# Redesigning a Minibinder Against a Carrier Domain-Containing Protein

The target is a carrier domain-containing protein from Flavobacteriales; the sequence below may be one domain of it.

Target sequence: MINKVDFLNIVKDQFEDSSSIQLELSDNFKELDSFDSLTGMCIMVAMKDEFDREVTEEEFRKISTVDELYDLVIK

Starting minibinder sequence: SLIIKFYLDPKDEEAARKAGLYDKDGNLIEAFEAVVDDEKDEKLVRKLERLARNFAYKFSEEQIKELVKAFEKMGFKVRVGKNENGFRVLTAER

Predicted complex (target, then binder):
Amino acid sequence: MINKVDFLNIVKDQFEDSSSIQLELSDNFKELDSFDSLTGMCIMVAMKDEFDREVTEEEFRKISTVDELYDLVIK
Amino acid sequence: SLIIKFYLDPKDEEAARKAGLYDKDGNLIEAFEAVVDDEKDEKLVRKLERLARNFAYKFSEEQIKELVKAFEKMGFKVRVGKNENGFRVLTAER
Repeated sequence: MINKVDFLNIVKDQFEDSSSIQLELSDNFKELDSFDSLTGMCIMVAMKDEFDREVTEEEFRKISTVDELYDLVIK
Repeated sequence: SLIIKFYLDPKDEEAARKAGLYDKDGNLIEAFEAVVDDEKDEKLVRKLERLARNFAYKFSEEQIKELVKAFEKMGFKVRVGKNENGFRVLTAER
């Protein structure tokens, strides 16, 4: 079972400039200046590739934070 | 330089097979190609290849529009056209 820090890093990796973004578990990652539809699609794909959890667009639309995504995907 | 190609016809692999999307050698057309010269771009290419593998032939028209916008935001020159086999290809270059 992946810990939340490693999960957060996977999510951060989907942003174009992952090394410079400031993102914490409780932050709304969709409000980051670098967030766009490509980033969102990449995050959903990462959840399938890393955790075999196919997150739907409807499910993704309802969550806002990395904590929420973790609960959706890991739990 | 960085050149990215996404193949955009049809929405899924089964439909692609039924539509006869094979090259002249009998191979199913690959959904993603990249030419990357700069090590700094390798992470982006890996991310995009993963995207293509999961959405190959499944991109909706709205998703294609969003991809074009995202690539342009990242500094790519983007075009959508047909390859020599008649399939639509999104090409992004920077």

Every structure, contact and binding effect described here was computed, not measured.

## Helix 3 beside E16 and D36

The first mutant carried M74R. Under this substitution, interaction with the target was predicted to be favoured, and M74R became part of the baseline. Position 74 lies on the binder's helix 3, where the original methionine rested against the target's E16. The arginine kept that contact, added packing on the target's L38, and formed salt bridges with E16 and D36. The neighbouring binder residue K73 also picked up a salt bridge with D36. A likely reason is charge: arginine is positive, and both E16 and D36 are acidic, whereas methionine could offer them only a nonpolar surface. Because M74R was tested alone, the predicted gain belongs to it.

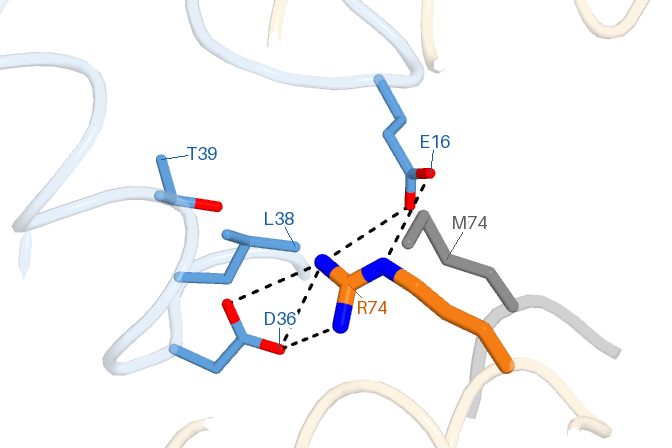
M74R with the target's E16, D36, L38 and T39; the old side chain is gray, the new one orange and the target's residues blue. Dashes in these pictures mark polar contacts in a single prediction; the text follows the consensus of the predictions, so the two can differ.

## Helix 2 along M41 and V45

The next mutant combined L44M + N54Y + G81E. With these in place, the binder plausibly bound the target better, as a prediction, and all three were carried forward. On helix 2, residue 44 made only slight contact with the target's E16 both before and after. At position 54, also on helix 2, asparagine had packed on the target's V45 and K48 and hydrogen-bonded to K48; tyrosine kept the packing but not the hydrogen bond. Position 81, on strand 3, had no lasting contact with the target in either form. Elsewhere, the binder's R50 lost its packing on A46 and D49, and its Q63 lost a hydrogen bond to E57. The listed contacts therefore do not explain the gain, and it cannot be assigned to any one of the three.

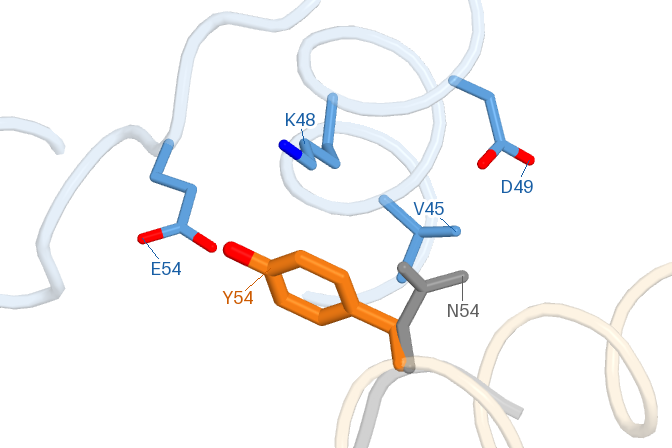
N54Y with the target's V45, K48, D49 and E54.

Then came L48I + L51E + E66S. Were the binder to take on this set, the predicted result would be a loss of binding, so the baseline stayed as it was. On helix 2, L48 had packed on the target's L38, and isoleucine lost that contact. L51 had packed on M41 and V45; glutamate touched M41 and C42 instead. On helix 3, E66 had both packed on and hydrogen-bonded to the target's S37, while serine made only a passing contact there. New contacts from the binder's F59 to M41 and from its S60 to E57 did not make up the difference. The binder's K43 also lost its salt bridge with D13. One plausible contributor is the negative charge that L51E set against nonpolar M41, though the three substitutions were not separated.

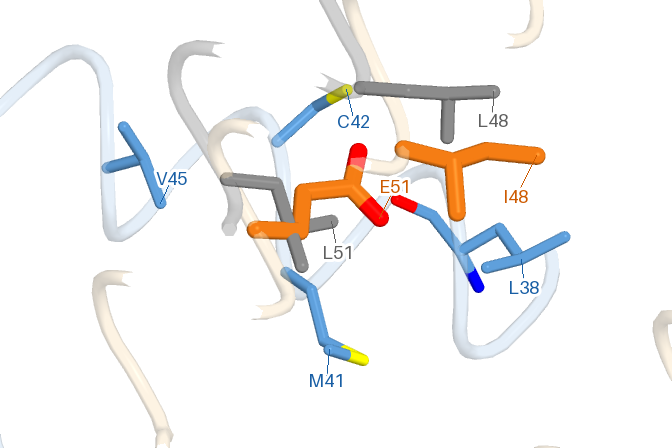
L51E and L48I with the target's L38, M41, C42 and V45.

The mutant Y54N + R74I tested two positions that had already changed once. In summary, it was a large predicted setback, and the baseline held. Y54 had packed on the target's V45 and K48, and asparagine kept only V45. R74 had held salt bridges with E16 and D36, and isoleucine merely grazed D36 and L38. The binder's K73 lost its salt bridge with D36 as well, although R50 regained packing on D49 and Q63 its hydrogen bond to E57. The likeliest reason is the lost positive charge at position 74, in keeping with the gain predicted for M74R alone, but Y54N may have contributed.

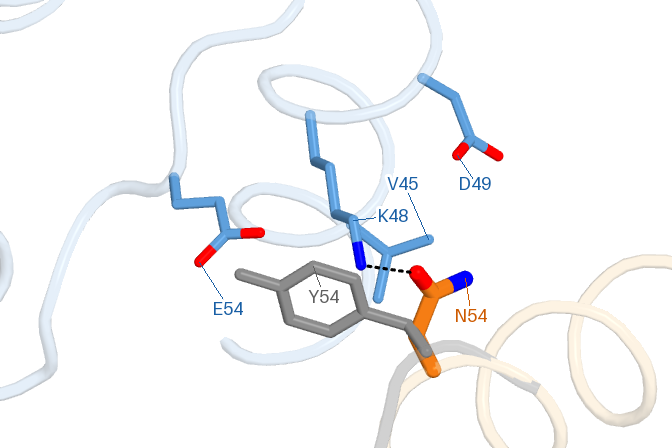
Y54N with the target's V45, K48, D49 and E54.

Binding was next examined for R50H + L67E + R74Q, and the prediction was a large loss relative to the baseline, which did not change. In the baseline, the binder's R50 on helix 2 formed a salt bridge with the target's D49, L67 on helix 3 packed on M41, and R74 bridged to E16 and D36. The model of this mutant was too uncertain to show what the new residues touched, so no replacement contacts can be described. The chemistry still suggests a reason: glutamine at 74 is uncharged, so it cannot form the salt bridges arginine made with the acidic residues. How much each substitution cost is unknown.

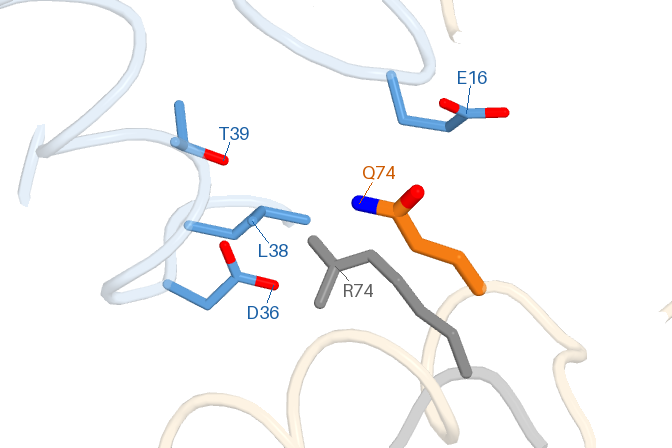
R74Q with the target's E16, D36, L38 and T39.

## Helix 2 over Q14 and C42

K47M + F55E changed two more helix 2 residues. Under this mutant, interaction with the target was predicted to be favoured, and both substitutions joined the baseline. K47 had hydrogen-bonded to the backbone of the target's D13 and packed on Q14; methionine gave up the hydrogen bond and packed on Q14 and C42. F55 had packed on M41 and V45, and glutamate kept only V45. Meanwhile, the binder's K43 gained side-chain hydrogen bonds to the backbones of D13 and F15. On the debit side, R74 lost its packing on E16, and the binder's D41 came near that same acidic residue. Methionine's nonpolar side chain may suit the spot beside C42 better than lysine's charge, but the two substitutions arrived together.

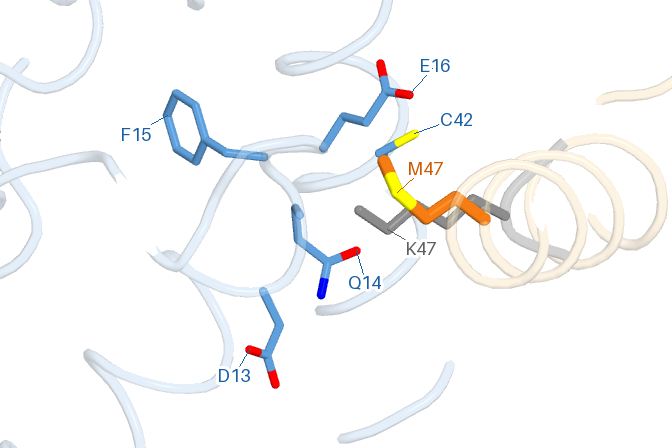
K47M with the target's D13, Q14, F15, E16 and C42.

The following mutant was M47R + E66D. With it, the binder plausibly bound the target much worse, again as a prediction, and the baseline stood. R47 hydrogen-bonded to the backbone of Q14 and packed on Q14 and E16, but it lost methionine's contact with C42. D66 still packed on S37 but no longer hydrogen-bonded to it. The binder's K43 lost its hydrogen bond to the D13 backbone, and K73 lost its own to the backbone of D33. Putting a charge where a nonpolar side chain had met C42 is a reasonable suspect, but this pair alone cannot say which substitution did the harm.

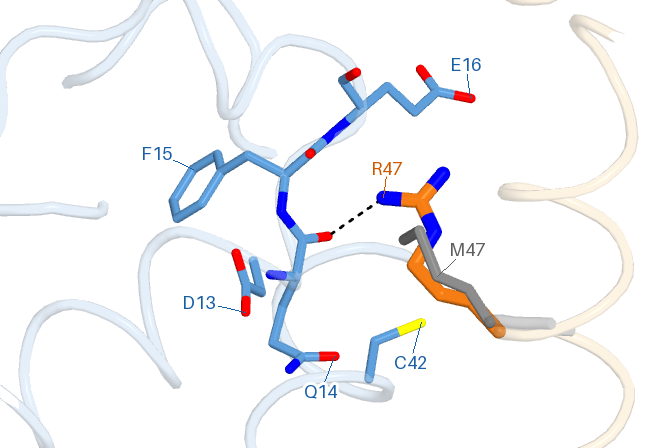
M47R with the target's D13, Q14, F15, E16 and C42.

Next was M44E + R50I. Were the binder to take on this pair, the predicted result would be a large loss of binding; neither was kept. M44 had packed on the target's E16. R50 had packed on V45, A46 and D49 and formed salt bridges with D49 and E50. As the mutant's pose could not be trusted, its new contacts are unknown. Charge offers a simple reading: M44E sets a negative residue near the acidic E16, and R50I removes the positive partner of D49 and E50. Either or both could have contributed.

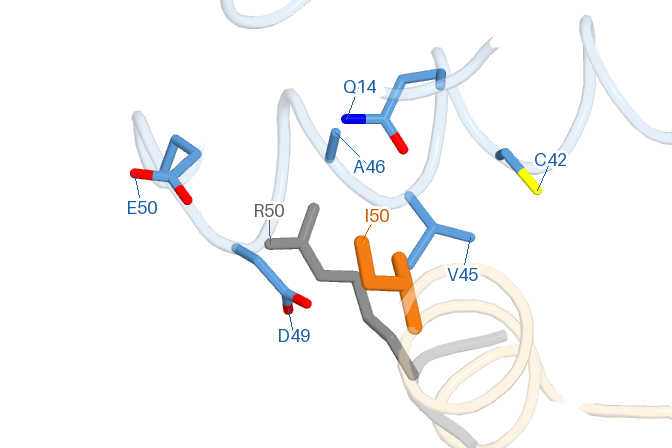
R50I with the target's Q14, C42, V45, A46, D49 and E50.

E30L + M47R + E66D followed. In summary, it was a large predicted setback, and the baseline was retained. Position 30, in a loop, had no lasting contact with the target before or after. R47 kept methionine's packing on Q14 and C42 and added a hydrogen bond to the backbone of Q14. D66 again kept its packing on S37 while losing the hydrogen bond. The binder's K43 lost its hydrogen bond to the F15 backbone, and R94, on strand 4, lost a salt bridge with E16. Here M47R cost no packing at its own position, so lost contact with C42 cannot be the whole story.

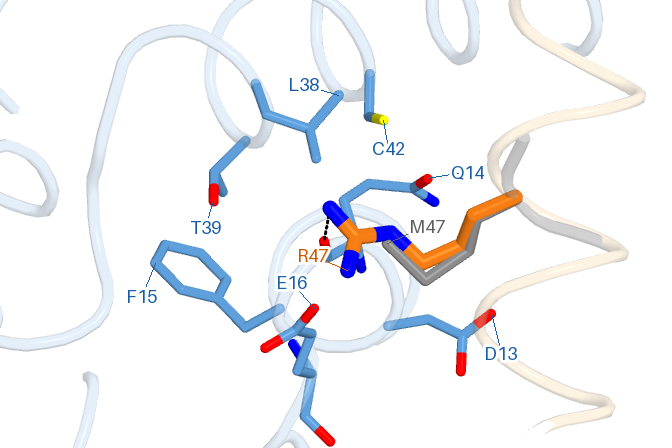
M47R with the target's D13, Q14, F15, E16, L38, T39 and C42.

The mutant M44L + M47R + T91Y was then compared with the baseline for binding, and the prediction was a large loss. None of the three was carried forward. L44 made lighter contact with E16 than methionine had, while brushing L38. R47 packed on Q14 and C42, hydrogen-bonded to the Q14 backbone and even gained a salt bridge with E16. Position 91, on strand 4, met nothing on the target in either form. R94 lost its salt bridge with E16, and K73 lost its hydrogen bond to the D33 backbone. The lesson is a cautious one: extra polar contacts at position 47 did not go with better predicted binding.

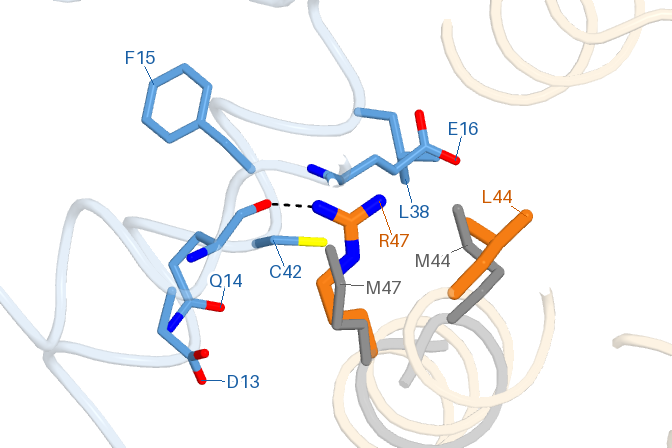
M47R and M44L with the target's D13, Q14, F15, E16, L38 and C42.

## Helix 2 beside V45 and D49

R50K + Y54Q + E55V altered three helix 2 residues at once. Under this mutant, interaction with the target was predicted to be disfavoured, and the baseline remained. K50 kept a salt bridge with the target's D49 but lost the one with E50 and the packing on A46. Tyrosine 54 had packed on V45, K48 and D49 and hydrogen-bonded to D49; glutamine packed on V45 and K48 and hydrogen-bonded to the V45 backbone. V55 lost the contact with V45 that E55 had made. Losing tyrosine's aromatic ring is one possible reason, but the effects of the three were not separated.

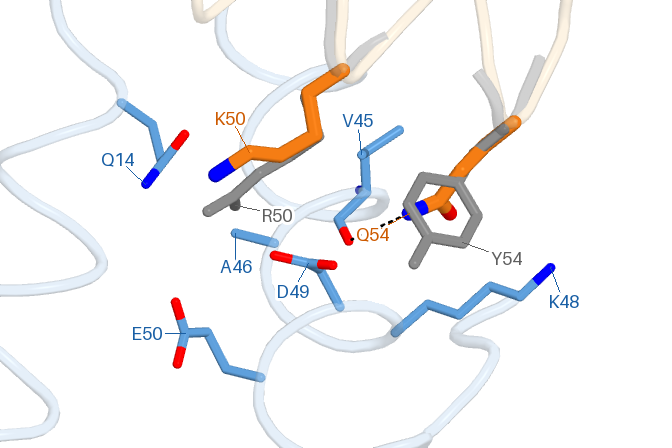
R50K and Y54Q with the target's Q14, V45, A46, K48, D49 and E50.

R50K + Y54F was a close relative. With it, the binder plausibly bound the target about the same, by prediction, and the baseline was left unchanged. K50 made the same contacts as in the previous mutant. F54 kept all of tyrosine's packing, on V45, K48 and D49, but lost the hydrogen bond to D49. A fair inference is that keeping both a positive charge at 50 and an aromatic ring at 54 preserved most of what mattered, although two opposing effects could also have cancelled.

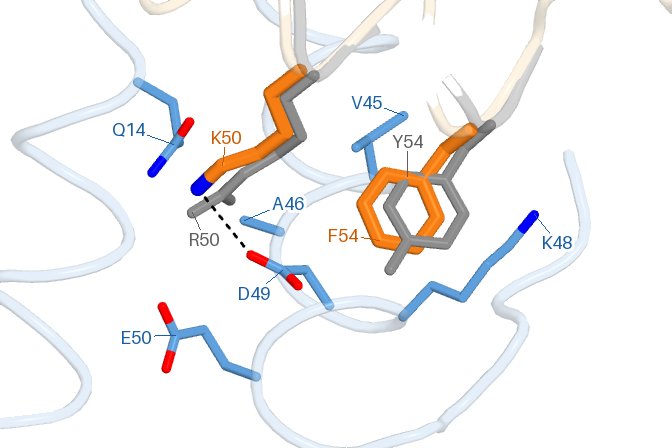
R50K and Y54F with the target's Q14, V45, A46, K48, D49 and E50.

## Helix 3 from S37 to D33

A70P + K73M moved to helix 3. Were the binder to take on this pair, the predicted result would be a loss of binding, so neither was kept. A70 had lightly touched the target's D36 and L38, and proline packed on both. K73 had hydrogen-bonded to the backbone of D33 and formed a salt bridge with D36; methionine held no lasting contact. The binder's E66 also lost its side-chain contacts with S37, though its backbone gained a hydrogen bond to that residue. The missing positive charge beside D36 is the plainest explanation, with proline's share unknown.

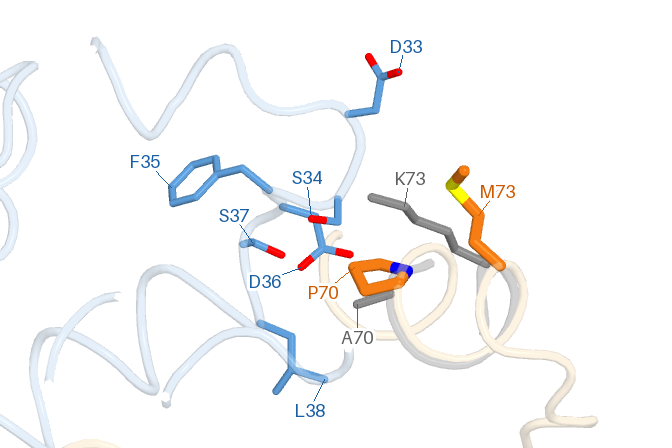
A70P and K73M with the target's D33, S34, F35, D36, S37 and L38.

L51M + Y54F + L67I exchanged three side chains in the middle of the interface. In summary, this was a predicted setback, and the baseline stood. M51 gained contacts, packing on L38 and C42 as well as M41. I67 still packed on M41. F54 packed on V45 and D49 but lost K48 and the hydrogen bond to D49. The binder's Q63 lost its packing on M41, and E66 its packing on S37. Since Y54F had come at no clear predicted cost beside R50K, the other two substitutions are suspects, but the contacts do not settle the matter.

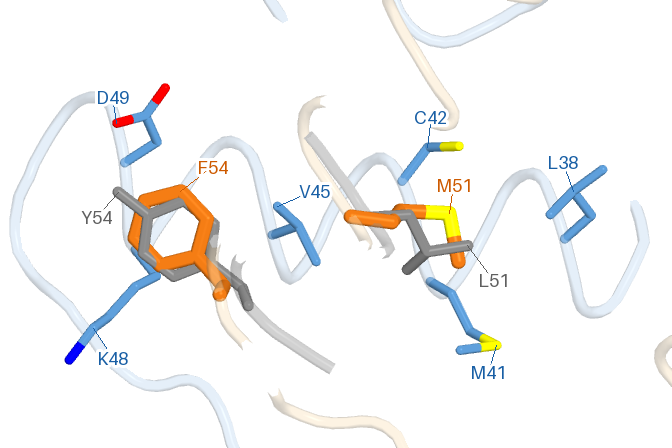
Y54F and L51M with the target's L38, M41, C42, V45, K48 and D49.

Binding was then examined for M44L + A70Q + R94H, and the prediction was a large loss relative to the baseline, which did not change. L44 packed on E16 as methionine had. Q70 packed on D36 and L38 and hydrogen-bonded to S37, a local gain over alanine. H94, however, lost arginine's salt bridge with E16. Other binder residues also let go: M47 of Q14, L48 of L38, and Y54 of K48. Losing arginine's firm positive charge near E16 may have contributed, but the combination leaves the cause open.

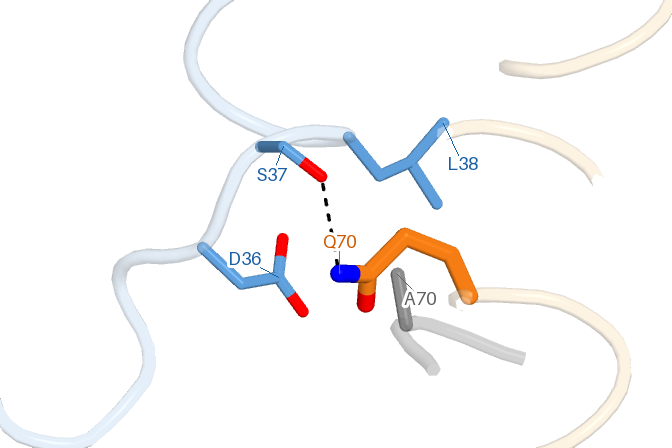
A70Q with the target's D36, S37 and L38.

E66D + K73R stayed on helix 3. Under this mutant, interaction with the target was predicted to be favoured, and both substitutions entered the baseline. D66 kept its packing on S37 but lost the hydrogen bond. R73 kept lysine's hydrogen bond to the D33 backbone and its salt bridge with D36, and added packing on S34. Arginine's larger side chain, with the positive charge retained, is a likely source of the gain, though E66D was never tested alone. This result also makes E66D a less likely culprit in the two earlier mutants that paired it with M47R.

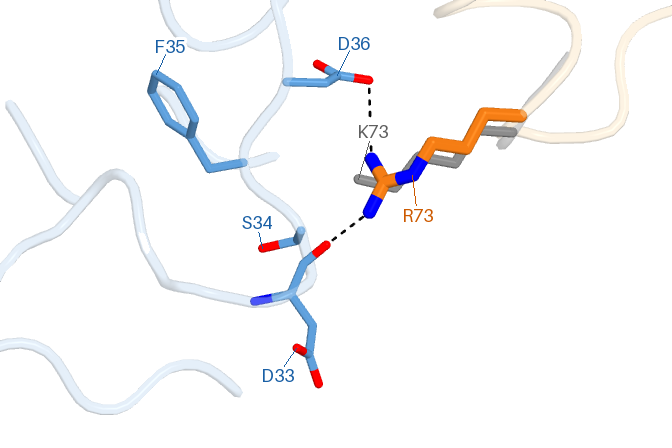
K73R with the target's D33, S34, F35 and D36.

## Helix 2 between Q14 and V45

M47R + E55F returned to helix 2. With it, the binder plausibly bound the target much worse, as a prediction, and the baseline was kept. R47 hydrogen-bonded to the D13 backbone and packed on Q14, but lost C42. F55 packed on M41 as well as V45. The binder's K43 lost its hydrogen bonds to the backbones of D13 and F15, perhaps because the nearby arginine now competed for the same stretch. The pair does not show which substitution weighed more.

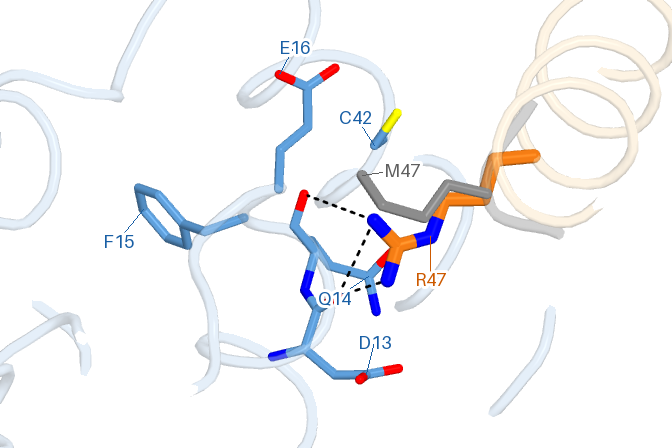
M47R with the target's D13, Q14, F15, E16 and C42.

E55F was then tested alone. Were the binder to take it on, the predicted result would be a large loss of binding, and E55 was retained. Phenylalanine again packed on both M41 and V45, more than glutamate did. Yet the binder's R50 lost its packing on A46 and its salt bridge with E50. The bulky aromatic may have disturbed that arginine, but the contacts do not fully explain so large a drop. With nothing else changed, the predicted loss belongs to E55F.

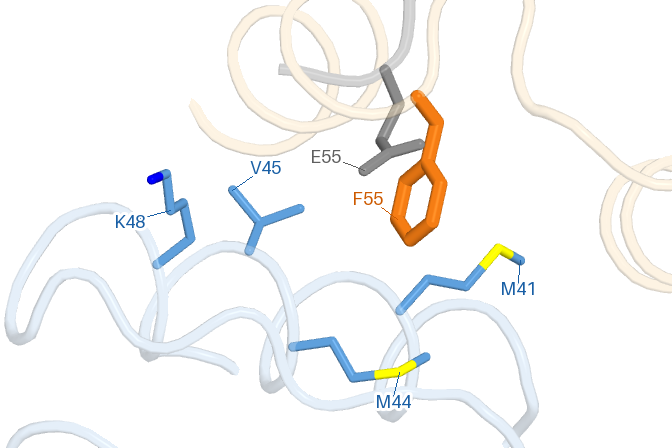
E55F with the target's M41, M44, V45 and K48.

M47R + L51I paired two helix 2 positions. In summary, it was a large predicted setback, and the baseline stood. I51 still packed on M41, and R47 packed on Q14 and C42 with a hydrogen bond to the D13 backbone. K43 again lost its hydrogen bonds to the backbones of D13 and F15. New contacts from the binder's L67 to L38, A70 to D36 and R74 to E16 did not rescue the prediction. A charged residue at 47 remains the likelier problem, as it recurred in every poor M47R mutant.

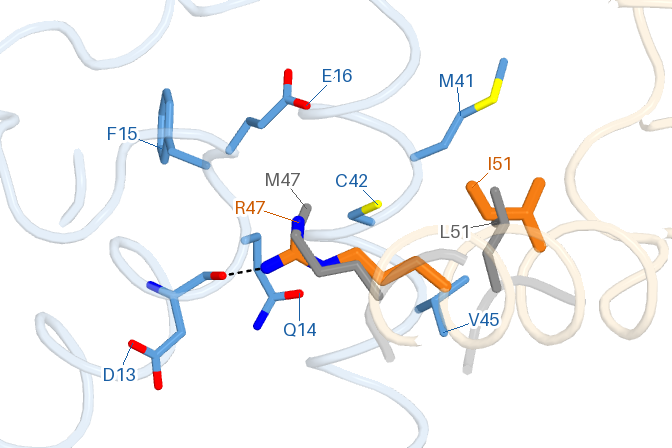
M47R and L51I with the target's D13, Q14, F15, E16, M41, C42 and V45.

The best design overall was therefore the E66D + K73R mutant. It carried L44M, K47M, N54Y, F55E, E66D, K73R, M74R and G81E, and was predicted to bind far better than the starting binder.

Final binder sequence: SLIIKFYLDPKDEEAARKAGLYDKDGNLIEAFEAVVDDEKDEKMVRMLERLARYEAYKFSEEQIKDLVKAFERRGFKVRVEKNENGFRVLTAER

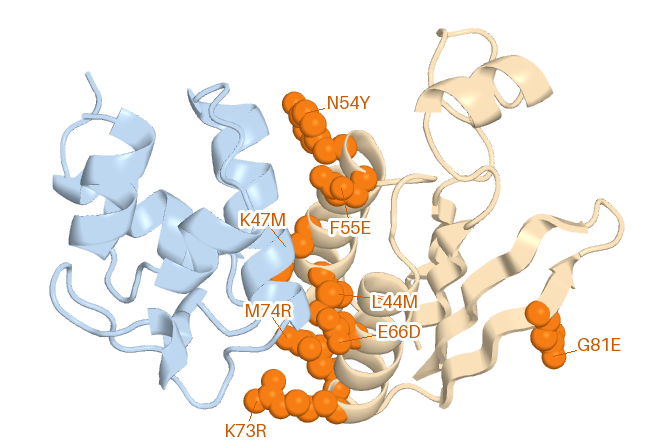
The whole final complex, with the target pale blue, the binder pale orange, and the side chains that differ from the start shown as orange spheres.

## What this target wants from a binder

The predictions favor positive charge facing the target's acidic residues. At position 74, arginine beside E16 and D36 has the clearest support, since M74R was predicted to help on its own. At 73, a positive residue near D36 is favored, with arginine possibly better than lysine. At 50, arginine or lysine can pair with D49, while the mutants with histidine or isoleucine fared much worse in combination. R94 also reaches E16 and looks worth keeping.

Along the middle of helix 2, the predictions favor methionine at 47, over Q14 and C42. Arginine there appeared only in mutants with large predicted losses, even when it gained polar contacts, though it was never tested alone. At 54, an aromatic side chain against V45 is favored, and phenylalanine may serve nearly as well as tyrosine. At 55, glutamate is favored over phenylalanine, despite phenylalanine's wider contact.

L48, L51 and L67 supply nonpolar contact with L38 and M41. Every mutant that changed them was predicted to be worse, always in combination, so leaving them alone is the cautious choice. M44 deserves similar care, and at 66 a short acidic residue beside S37 is compatible with the best design.

What to avoid, on these predictions, is removing positive charge near E16, D36 or D49, placing negative charge near E16 or M41, and judging a substitution by its contact count alone.